Designing an antibody Fv against a bacterial DUF1801 domain-containing protein

Target sequence: METFLVKLSEEEKDIINTMRKIILETDLKVKERVGDIMSSKNCFLYEEDGVFKYGLAKTKNHFTFHSMVMYANPPVHKFIVENSKSLKIQKGCINFNTSNEFPLELFKEFLTISAKTDFTPVINHYKTKK

Starting Fv, with heavy chain (HC) and light chain (LC) each numbered sequentially: VH: EVQLVESGGGLVQPGGSLRLSCAASGFTSSSPFVHWVRQAPGKGLEWVASINLVAGYTYYADSVKGRFTISADTSKNTAYLQMNSLRAEDTAVYYCARPHILNGSDNFAYWGQGTLVTVSS VL: DIQMTQSPSSLSASVGDRVTITCRASQSIDDDLAWYQQKPGKAPKLLIYSADDLASGVPSRFSGSRSGTDFTLTISSLQPEDFATYYCQQNEVFSPLTFGQGTKVEIK

In silico complex, binder last:
């Protein structure tokens, strides 16, 4: 499947592929797939039990890491806000680029905390039919 | 497809109470947040309250804090806005709104049709 | 609280015109700005999110841009269905979320 990687520089590919590896090695419950995130095409999506958990996307001007864990759990959001110097952090998204990279040690720590956070309430919310 | 339906609006005297409901269907494409936004006749949009359906955190505009309570019954996919101590300036169409699940911010992809609340003596 | 000041409050334009609406934030909100279109008797419709990203199904004649705390919605060639009221909205913080006062676009 074609992804946004094909349009990236070698430096950018290395950054994104390293982050993909960290996600899969740190959170053993997710499965990676390719899909769209809003208007962003051919992104990497990470699902636990078929429910969206993380995403990596390319926008026009930067890359975005999406986290349902951060979005649904304010303490996880607080952790990353307090431990970041310069990242642009929205409620469920973290924006970065080659000039303002997501520090990989911080990313690994963030994924470790995210993987330890009970995702069952989110799964139940989306799998409960109405 | 996400569908949001508000209900519970009506005519009430100042000091009275109403409870609005926002029933959701097809919500698998919407975020865990539900927001209430109101619009007074002939006026602009005003955010009122928000709830995180997973963690239960709530947020209120200063104009309604202490008088309005947002809540939810997740088994019914329904959010509520309990409005107490109503004032004439609370007269508005009340919308529920939800972001897209993949958005990660509060830009509202989904809106209900609105329910009118009129506070008049 | 973050105030959003829209200008103009209203404008008159003809089909085919380029229309520009401006929204200024009282402090930095980065790209945390959305634009909505609202027609009489209807709920608002999301046009643009994150300052310059088109929502699904929105025609390419709509575009958004940012310069510092100034945000612009542009309609490159106004169509009959574009006569409506437009609102900006900031979502930088959890609370409060704030809207601009609106810009009514009317047929000349």
């Amino acid at each position: 499947m074609e992804t946004f990687l094909v349009k990236l520089s070698e430096e950018e590919k290395d950054i994104i592929n390293t982050m993909r590896k960290i996600i899969l090695e740190t959170d053993l419950k997710v499965k990676e797939r390719v899909g769209d995130i809003m208007s962003s095409k051919n992104c990497f999506l990470y699902e636990e039990d078929g429910v969206f958990k993380y995403g990596l996307a390319k926008t026009k001007n930067h890359f975005t890491f999406h986290s349902m864990v951060m979005y649904a759990n304010p303490p996880v959001h607080k952790f990353i806000v307090e431990n970041s110097k310069s990242l642009k952090i929205q409620k469920g998204c973290i924006n970065f680029n080659t000039s303002n990279e997501f520090p990989l040690e911080l990313f690994k720590e963030f994924l470790t905390i995210s993987a330890k956070t009970d995702f069952t309430p989110v799964i139940n919310h989306y799998k409960t039919k109405k | 497809e996400v569908q949001l339906v508000e209900s519970g609006g009506g005519l009430v005297q100042p000091g009275g109470s109403l409870r609005l409901s926002c029933a959701a269907s097809g919500f698998t494409s919407s975020s865990p947040f539900v927001h209430w936004v109101r619009q007074a006749p002939g006026k602009g949009l005003e955010w009122v309250a928000s709830i995180n359906l997973v963690a239960g955190y709530t947020y209120y505009a200063d104009s309604v804090k202490g008088r309005f309570t947002i809540s939810a019954d997740t088994s019914k996919n329904t959010a509520y806005l309990q409005m107490n101590s109503l004032r004439a300036e609370d007269t508005a169409v009340y919308y529920c709104a939800r972001p897209h699940i993949l958005n990660g911010s509060d830009n509202f992809a989904y809106w209900g049709q609105g329910t009118l609340v009129t506070v008049s003596s | 609280d973050i105030q959003m000041t829209q200008s103009p409050s209203s404008l008159s334009a003809s089909v085919g015109d380029r229309v520009t609406i401006t929204c200024r934030a009282s402090q930095s909100i980065d790209d945390d700005l959305a634009w909505y279109q609202q027609k009489p008797g209807k709920a608002p419709k999301l046009l643009i999110y994150s300052a310059d990203d088109l929502a699904s199904g929105v025609p390419s004649r709509f575009s958004g841009s940012r310069s510092g705390t100034d945000f612009t919605l542009t309609i490159s060639s106004l169509q009959p269905e574009d006569f409506a009221t437009y609102y900006c909205q900031q979502n930088e913080v959890f609370s409060p979320l704030t809207f601009g006062q609106g810009t009514k676009v009317e047929i000349k």

The structures and binding effects described here may be plausible, but all are computed and none is measured.

Step 1. With HC I101V, in CDR-H3, predicted binding goes up. The isoleucine lies against target M68 and Y126, while valine, one carbon shorter, keeps only Y126. Elsewhere, LC V93 replaces LC F94 against target K91, LC F94 reaches target V81, and HC D106 loses its hydrogen bond to target Y71. The contacts offer no clear reason for the gain, though a smaller side chain may let the loop settle more comfortably. The edit enters the running best.

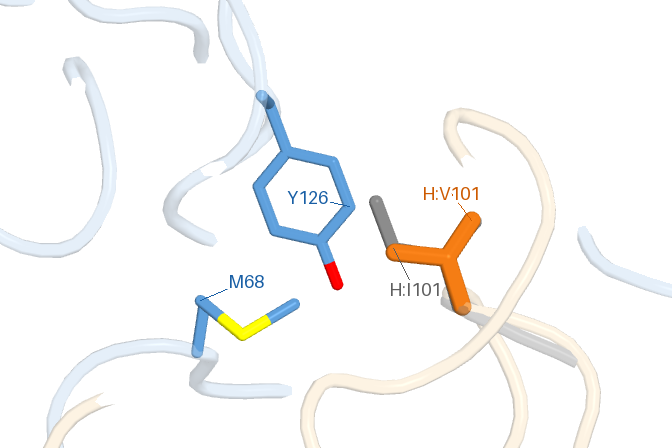
HC I101V beside target M68 and Y126, with the old side chain in gray, the new one in orange and target residues in blue. Dashes in these pictures mark polar contacts in a single prediction; the text counts only contacts that most of the models share.

Step 2. Modeling suggests that, upon LC Y49V and LC L54E, the binder retains its affinity. The framework tyrosine rests on target M38 and hydrogen-bonds to S39, and valine does neither. The CDR-L2 leucine only grazes target S39, whereas glutamate forms a salt bridge with target K60. LC D32 also pairs with target K88. The new charge pairs may offset the lost contacts, or neither may matter much. The running best is unchanged.

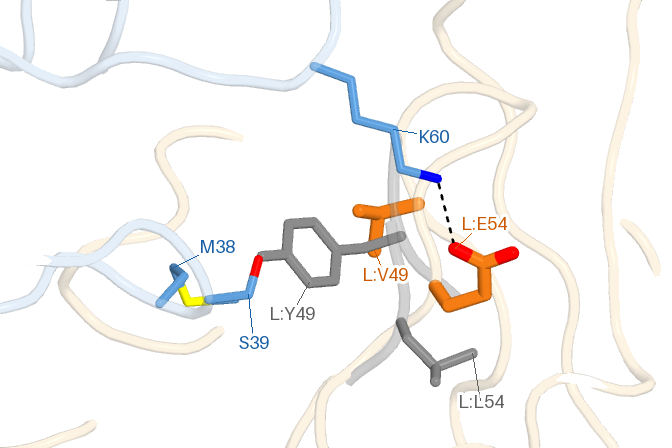
LC Y49V and LC L54E with target M38, S39 and K60.

Step 3. With HC S30Y and HC S105Y, the binder likely ranks far below the running best. HC Y30, in CDR-H1, keeps the backbone hydrogen bond to target Y126 and adds contact with K129. HC Y105 trades serine's hydrogen bond to target Q90 for contacts with M38, Y71, G92 and C93, including hydrogen bonds to H66 and the G92 backbone. However, HC H100, V101 and L102 each lose a contact. The large ring may be displacing the rest of CDR-H3, although either edit could be responsible. Neither is kept.

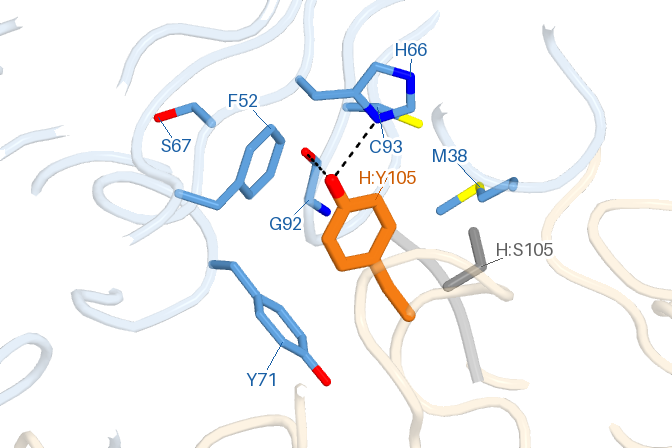
HC S105Y among target M38, F52, H66, Y71, G92 and C93.

Step 4. What happens to predicted binding with HC S30G and HC G104F is that it rises. HC G30 preserves the bond to target Y126, which needs no side chain. HC G104 offers only backbone hydrogen bonds, to target K91 and G92. Phenylalanine keeps the G92 bond and sets its ring among target F52, H66, M68, Y71, G92 and C93. HC R98 gains a hydrogen bond to target H125, while HC L102 loses one to H66. Filling this largely hydrophobic pocket is the likeliest source of the gain, though the edits are not tested apart. Both carry forward.

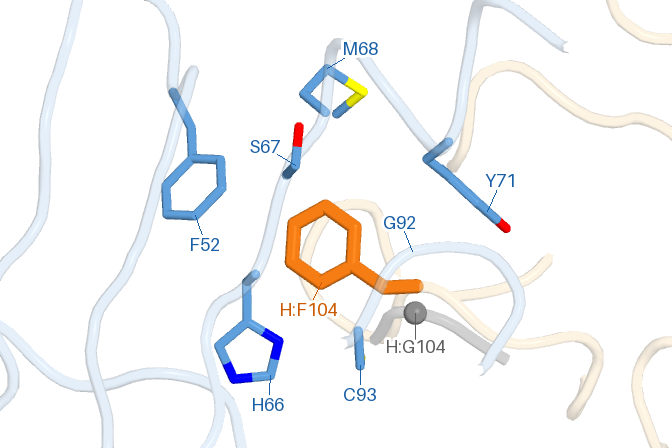
HC G104F among target F52, H66, M68, Y71, G92 and C93.

Step 5. Upon HC S105N and LC N91Y, the modeled binder gains affinity. In the running best, HC S105 just brushes target Y71. With asparagine, the backbone hydrogen-bonds to Y71 and the residue meets target Q90. LC 91, in CDR-L3, goes from no lasting contact to a faint one with Q90. A small polar residue may suit HC 105, and the tyrosine may support the neighboring loops, but their shares are unknown. Both join the running best.

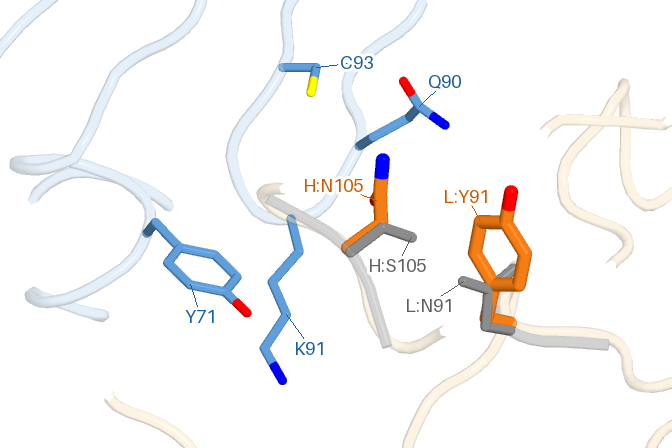
HC S105N and LC N91Y near target Y71, Q90, K91 and C93.

Step 6. HC F33Y and HC N105T likely place the binder alongside the running best. The CDR-H1 ring still lies against target Y71 and K91, and its new hydroxyl bonds to the Y71 backbone. Threonine reproduces asparagine's contacts with target Y71 and Q90. An added hydrogen bond need not help, since polar groups must give up water to form it. Neither edit is adopted.

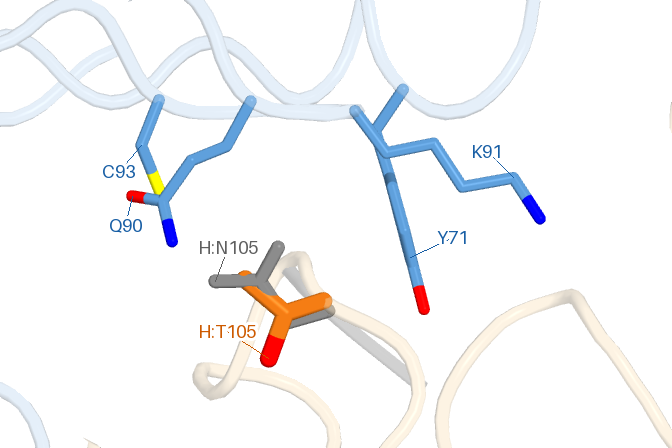
HC N105T near target Y71, Q90, K91 and C93.

Step 7. With HC P32I and LC E92L, computed binding improves. The CDR-H1 proline touches target M68 and Y71. Isoleucine extends that hydrophobic contact to A72 and Y126, and its backbone hydrogen-bonds to Y126, plausibly because it has the amide hydrogen that proline lacks. LC 92 makes no lasting target contact in either form, although LC V93 now meets target Q90 and K91 and LC F94 meets H77. HC N105 loses its bond to target Y71. The isoleucine gives the more direct explanation, but an indirect LC contribution is possible. Both are kept.

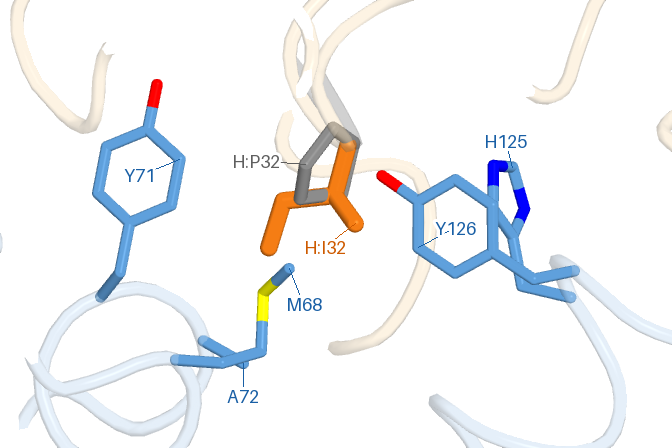
HC P32I against target M68, Y71, A72, H125 and Y126.

Step 8. Modeling suggests that HC H100M and HC F104Y cost the binder a great deal of affinity. Methionine gives up histidine's contact with target M38. Tyrosine stays in the pocket but loses contact with target H66 and the backbone bond to G92. CDR-H1 also shifts, with HC F27 leaving target H125 and K129 and HC I32 leaving M68. The pocket may have no room for a hydroxyl, though the missing histidine could matter as well. The running best stands.

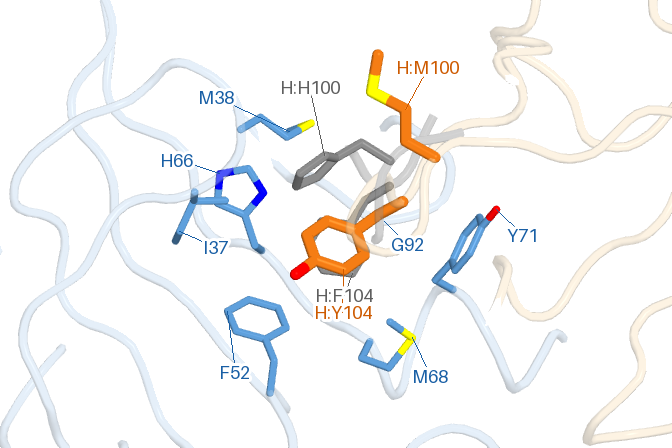
HC F104Y and HC H100M with target I37, M38, F52, H66, M68, Y71 and G92.

Step 9. With HC T28D and LC L54W, the binder likely ranks level with the running best. The CDR-H1 threonine touches target Y126, while aspartate finds no stable partner despite the lysines nearby. Tryptophan, like leucine, only skims target S39. HC F27 loses target H125 and K129, which suggests that these edge contacts count for little. The edits are set aside.

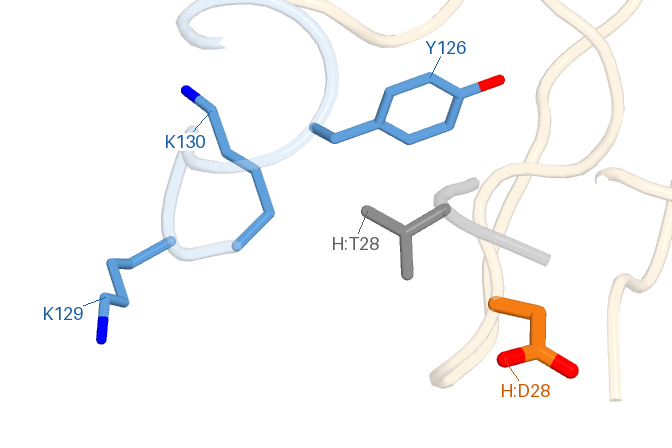
HC T28D near target Y126, K129 and K130.

Step 10. What happens to predicted binding with LC D30S and LC Y91L is that it falls steeply. The CDR-L1 aspartate lies against target K88, which serine hardly reaches. LC L91 replaces a faint contact with target Q90 by a backbone hydrogen bond to K91. Across the interface, HC I32 loses target M68 and its bond to Y126. The local changes seem too small to explain the drop, so perhaps the tyrosine helps hold the loops in position. Both edits are discarded.

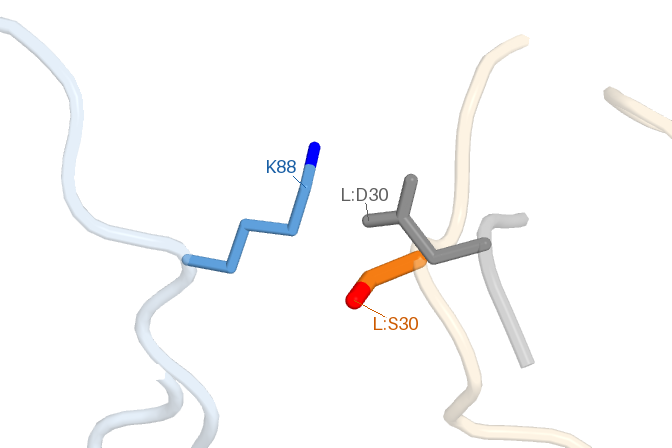
LC D30S beside target K88.

Step 11. Upon HC T28Y, the modeled affinity holds steady. Tyrosine keeps threonine's contact with target Y126 and also reaches K129, but HC F27 loses K129 at the same time. One ring seems simply to take over from another, and the running best keeps its threonine.

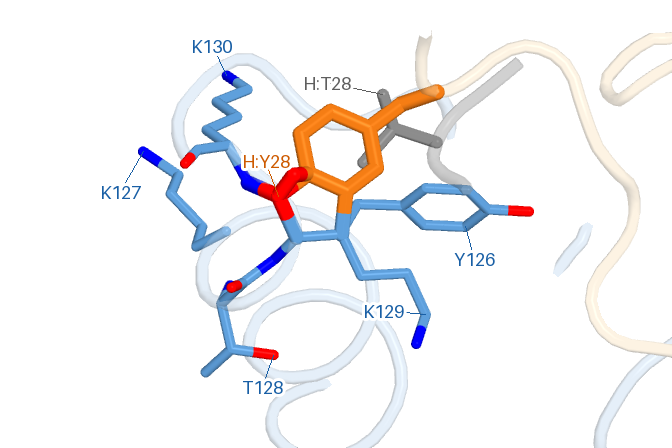
HC T28Y beside target Y126 through K130.

Step 12. HC T28A and HC N103S likely leave the binder on a par with the running best. Alanine has only glancing contact with target Y126 and K130, and the CDR-H3 serine touches target M38 just as asparagine does. With aspartate, tyrosine and alanine all tolerated, HC 28 appears to contribute little. Neither edit carries forward.

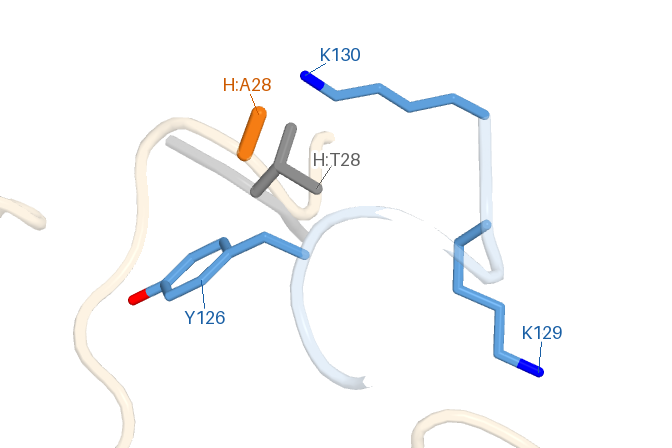
HC T28A near target Y126, K129 and K130.

Step 13. With HC I32L and LC D32Y, predicted binding drops sharply. Leucine touches the same target residues as isoleucine, plus H125, but lacks the backbone bond to Y126. In CDR-L1, tyrosine stays against target Q90 but exchanges aspartate's hydrogen bond there for one to target N95. LC V93 loses target Q90 and K91. Leucine's different branching may seat CDR-H1 poorly, or the tyrosine may crowd the target's Q90 loop. The running best remains.

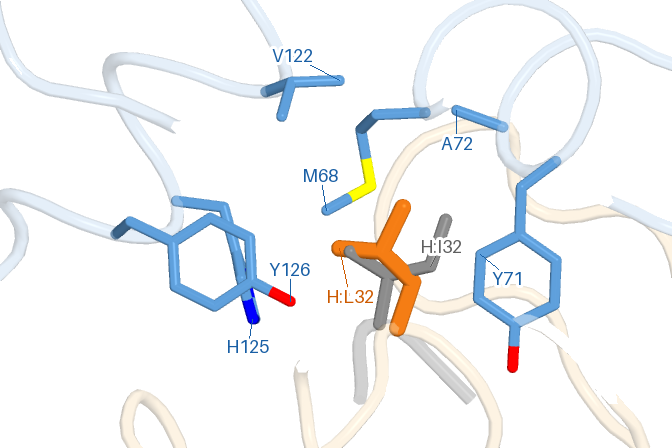
HC I32L against target M68, Y71, A72, V122, H125 and Y126.

Step 14. Modeling suggests that, upon HC L102P and LC V93L, the binder loses much of its affinity. HC L102 rests against target I37 and F52. Proline keeps I37 and gains a backbone bond to H66, but no longer reaches F52. LC L93 adds target H77 to valine's contacts with Q90 and K91, while HC I32 loses target M68. A shorter, more rigid residue in CDR-H3 is a plausible cause, although the LC edit cannot be excluded. Neither is kept.

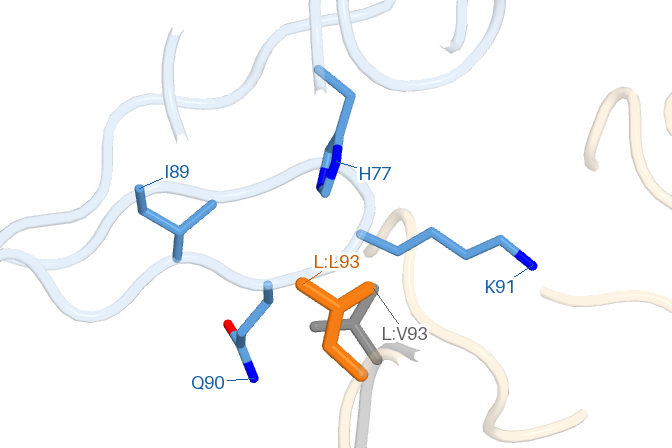
LC V93L with target H77, I89, Q90 and K91.

Step 15. With LC D30P and LC F94L, the binder likely ranks alongside the running best. Proline maintains aspartate's contact with target K88, while leucine gives up phenylalanine's contacts with target H77 and V81. That helical patch therefore seems dispensable. So does the charge at LC 30, which makes its loss an unlikely sole cause of the drop in step 10. The running best is unchanged.

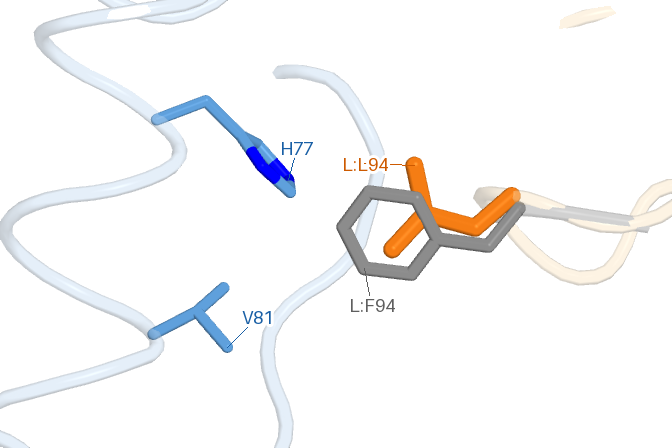
LC F94L near target H77 and V81.

Step 16. What happens to predicted binding with LC D31N and LC Y49R is that it stays put. Asparagine loses aspartate's marginal contact with target K88. Arginine still lies against target M38 but lacks tyrosine's hydrogen bonds to S39, which LC D53 now bonds to instead. As in step 2, the tyrosine appears replaceable. The edits are not taken up.

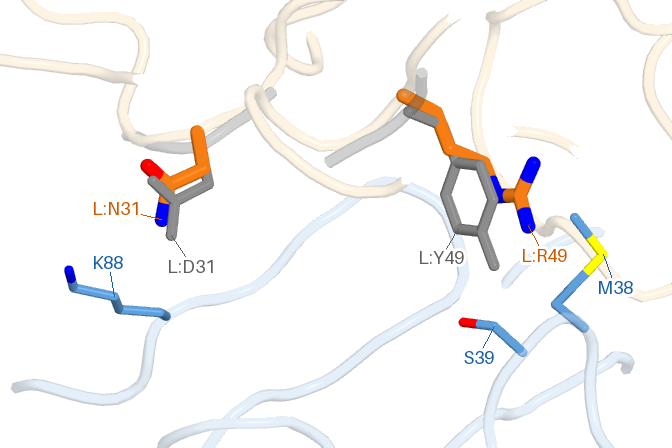
LC Y49R and LC D31N with target M38, S39 and K88.

Step 17. Upon HC I32R and LC D31S, the modeled binder suffers a large loss of affinity. Arginine keeps target M68 and hydrogen-bonds to H125, but abandons Y71, A72 and Y126. The backbone bonds from HC 30 and HC 32 to target Y126 both disappear. LC S31 loses only a slight contact with target K88, a loss tolerated in step 16. The likelier cause is thus a long, charged side chain in a hydrophobic site. Neither edit is kept.

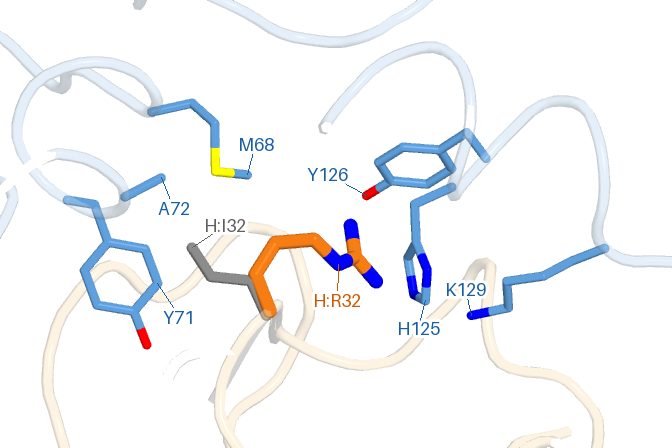
HC I32R with target M68, Y71, A72, H125, Y126 and K129.

The best design overall is the one from step 7, carrying HC S30G, P32I, I101V, G104F and S105N with LC N91Y and E92L. It is predicted to bind far better than the starting Fv, and its modeled interface is a confident one.

Final sequence: VH: EVQLVESGGGLVQPGGSLRLSCAASGFTSGSIFVHWVRQAPGKGLEWVASINLVAGYTYYADSVKGRFTISADTSKNTAYLQMNSLRAEDTAVYYCARPHVLNFNDNFAYWGQGTLVTVSS VL: DIQMTQSPSSLSASVGDRVTITCRASQSIDDDLAWYQQKPGKAPKLLIYSADDLASGVPSRFSGSRSGTDFTLTISSLQPEDFATYYCQQYLVFSPLTFGQGTKVEIK

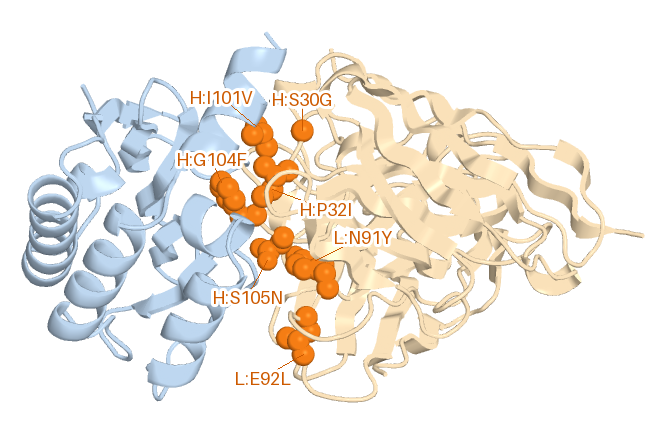
The whole final complex, with the target in pale blue, the binder in pale orange and the side chains that differ from the start as orange spheres.

The predictions favor a binder that fills two neighboring hydrophobic sites. The pocket lined by target F52, H66, M68, Y71 and G92 suits phenylalanine at HC 104, with leucine at HC 102 covering target I37 and F52. The surface formed by target M68, Y71, A72 and Y126 suits isoleucine at HC 32, supported by valine at HC 101 and an aromatic ring at HC 33. Backbone hydrogen bonds to target G92 and Y126 accompany both fits.

Around this core, the favored design has histidine at HC 100 against target M38, a small polar residue at HC 105, and tyrosine at LC 91. Aspartates at LC 32 and HC 106 pair with target Q90 and K91, respectively. HC 28 and LC 49, 54 and 94 appear permissive, and new contacts there bring no predicted gain.

The predictions argue against tyrosine at HC 104 or 105, leucine or arginine at HC 32, proline at HC 102, tyrosine at LC 32 and leucine at LC 91, with the caution that each is tested only alongside a second edit. Above all, they disfavor adding contacts at the expense of how CDR-H1 and CDR-H3 sit in the two central sites.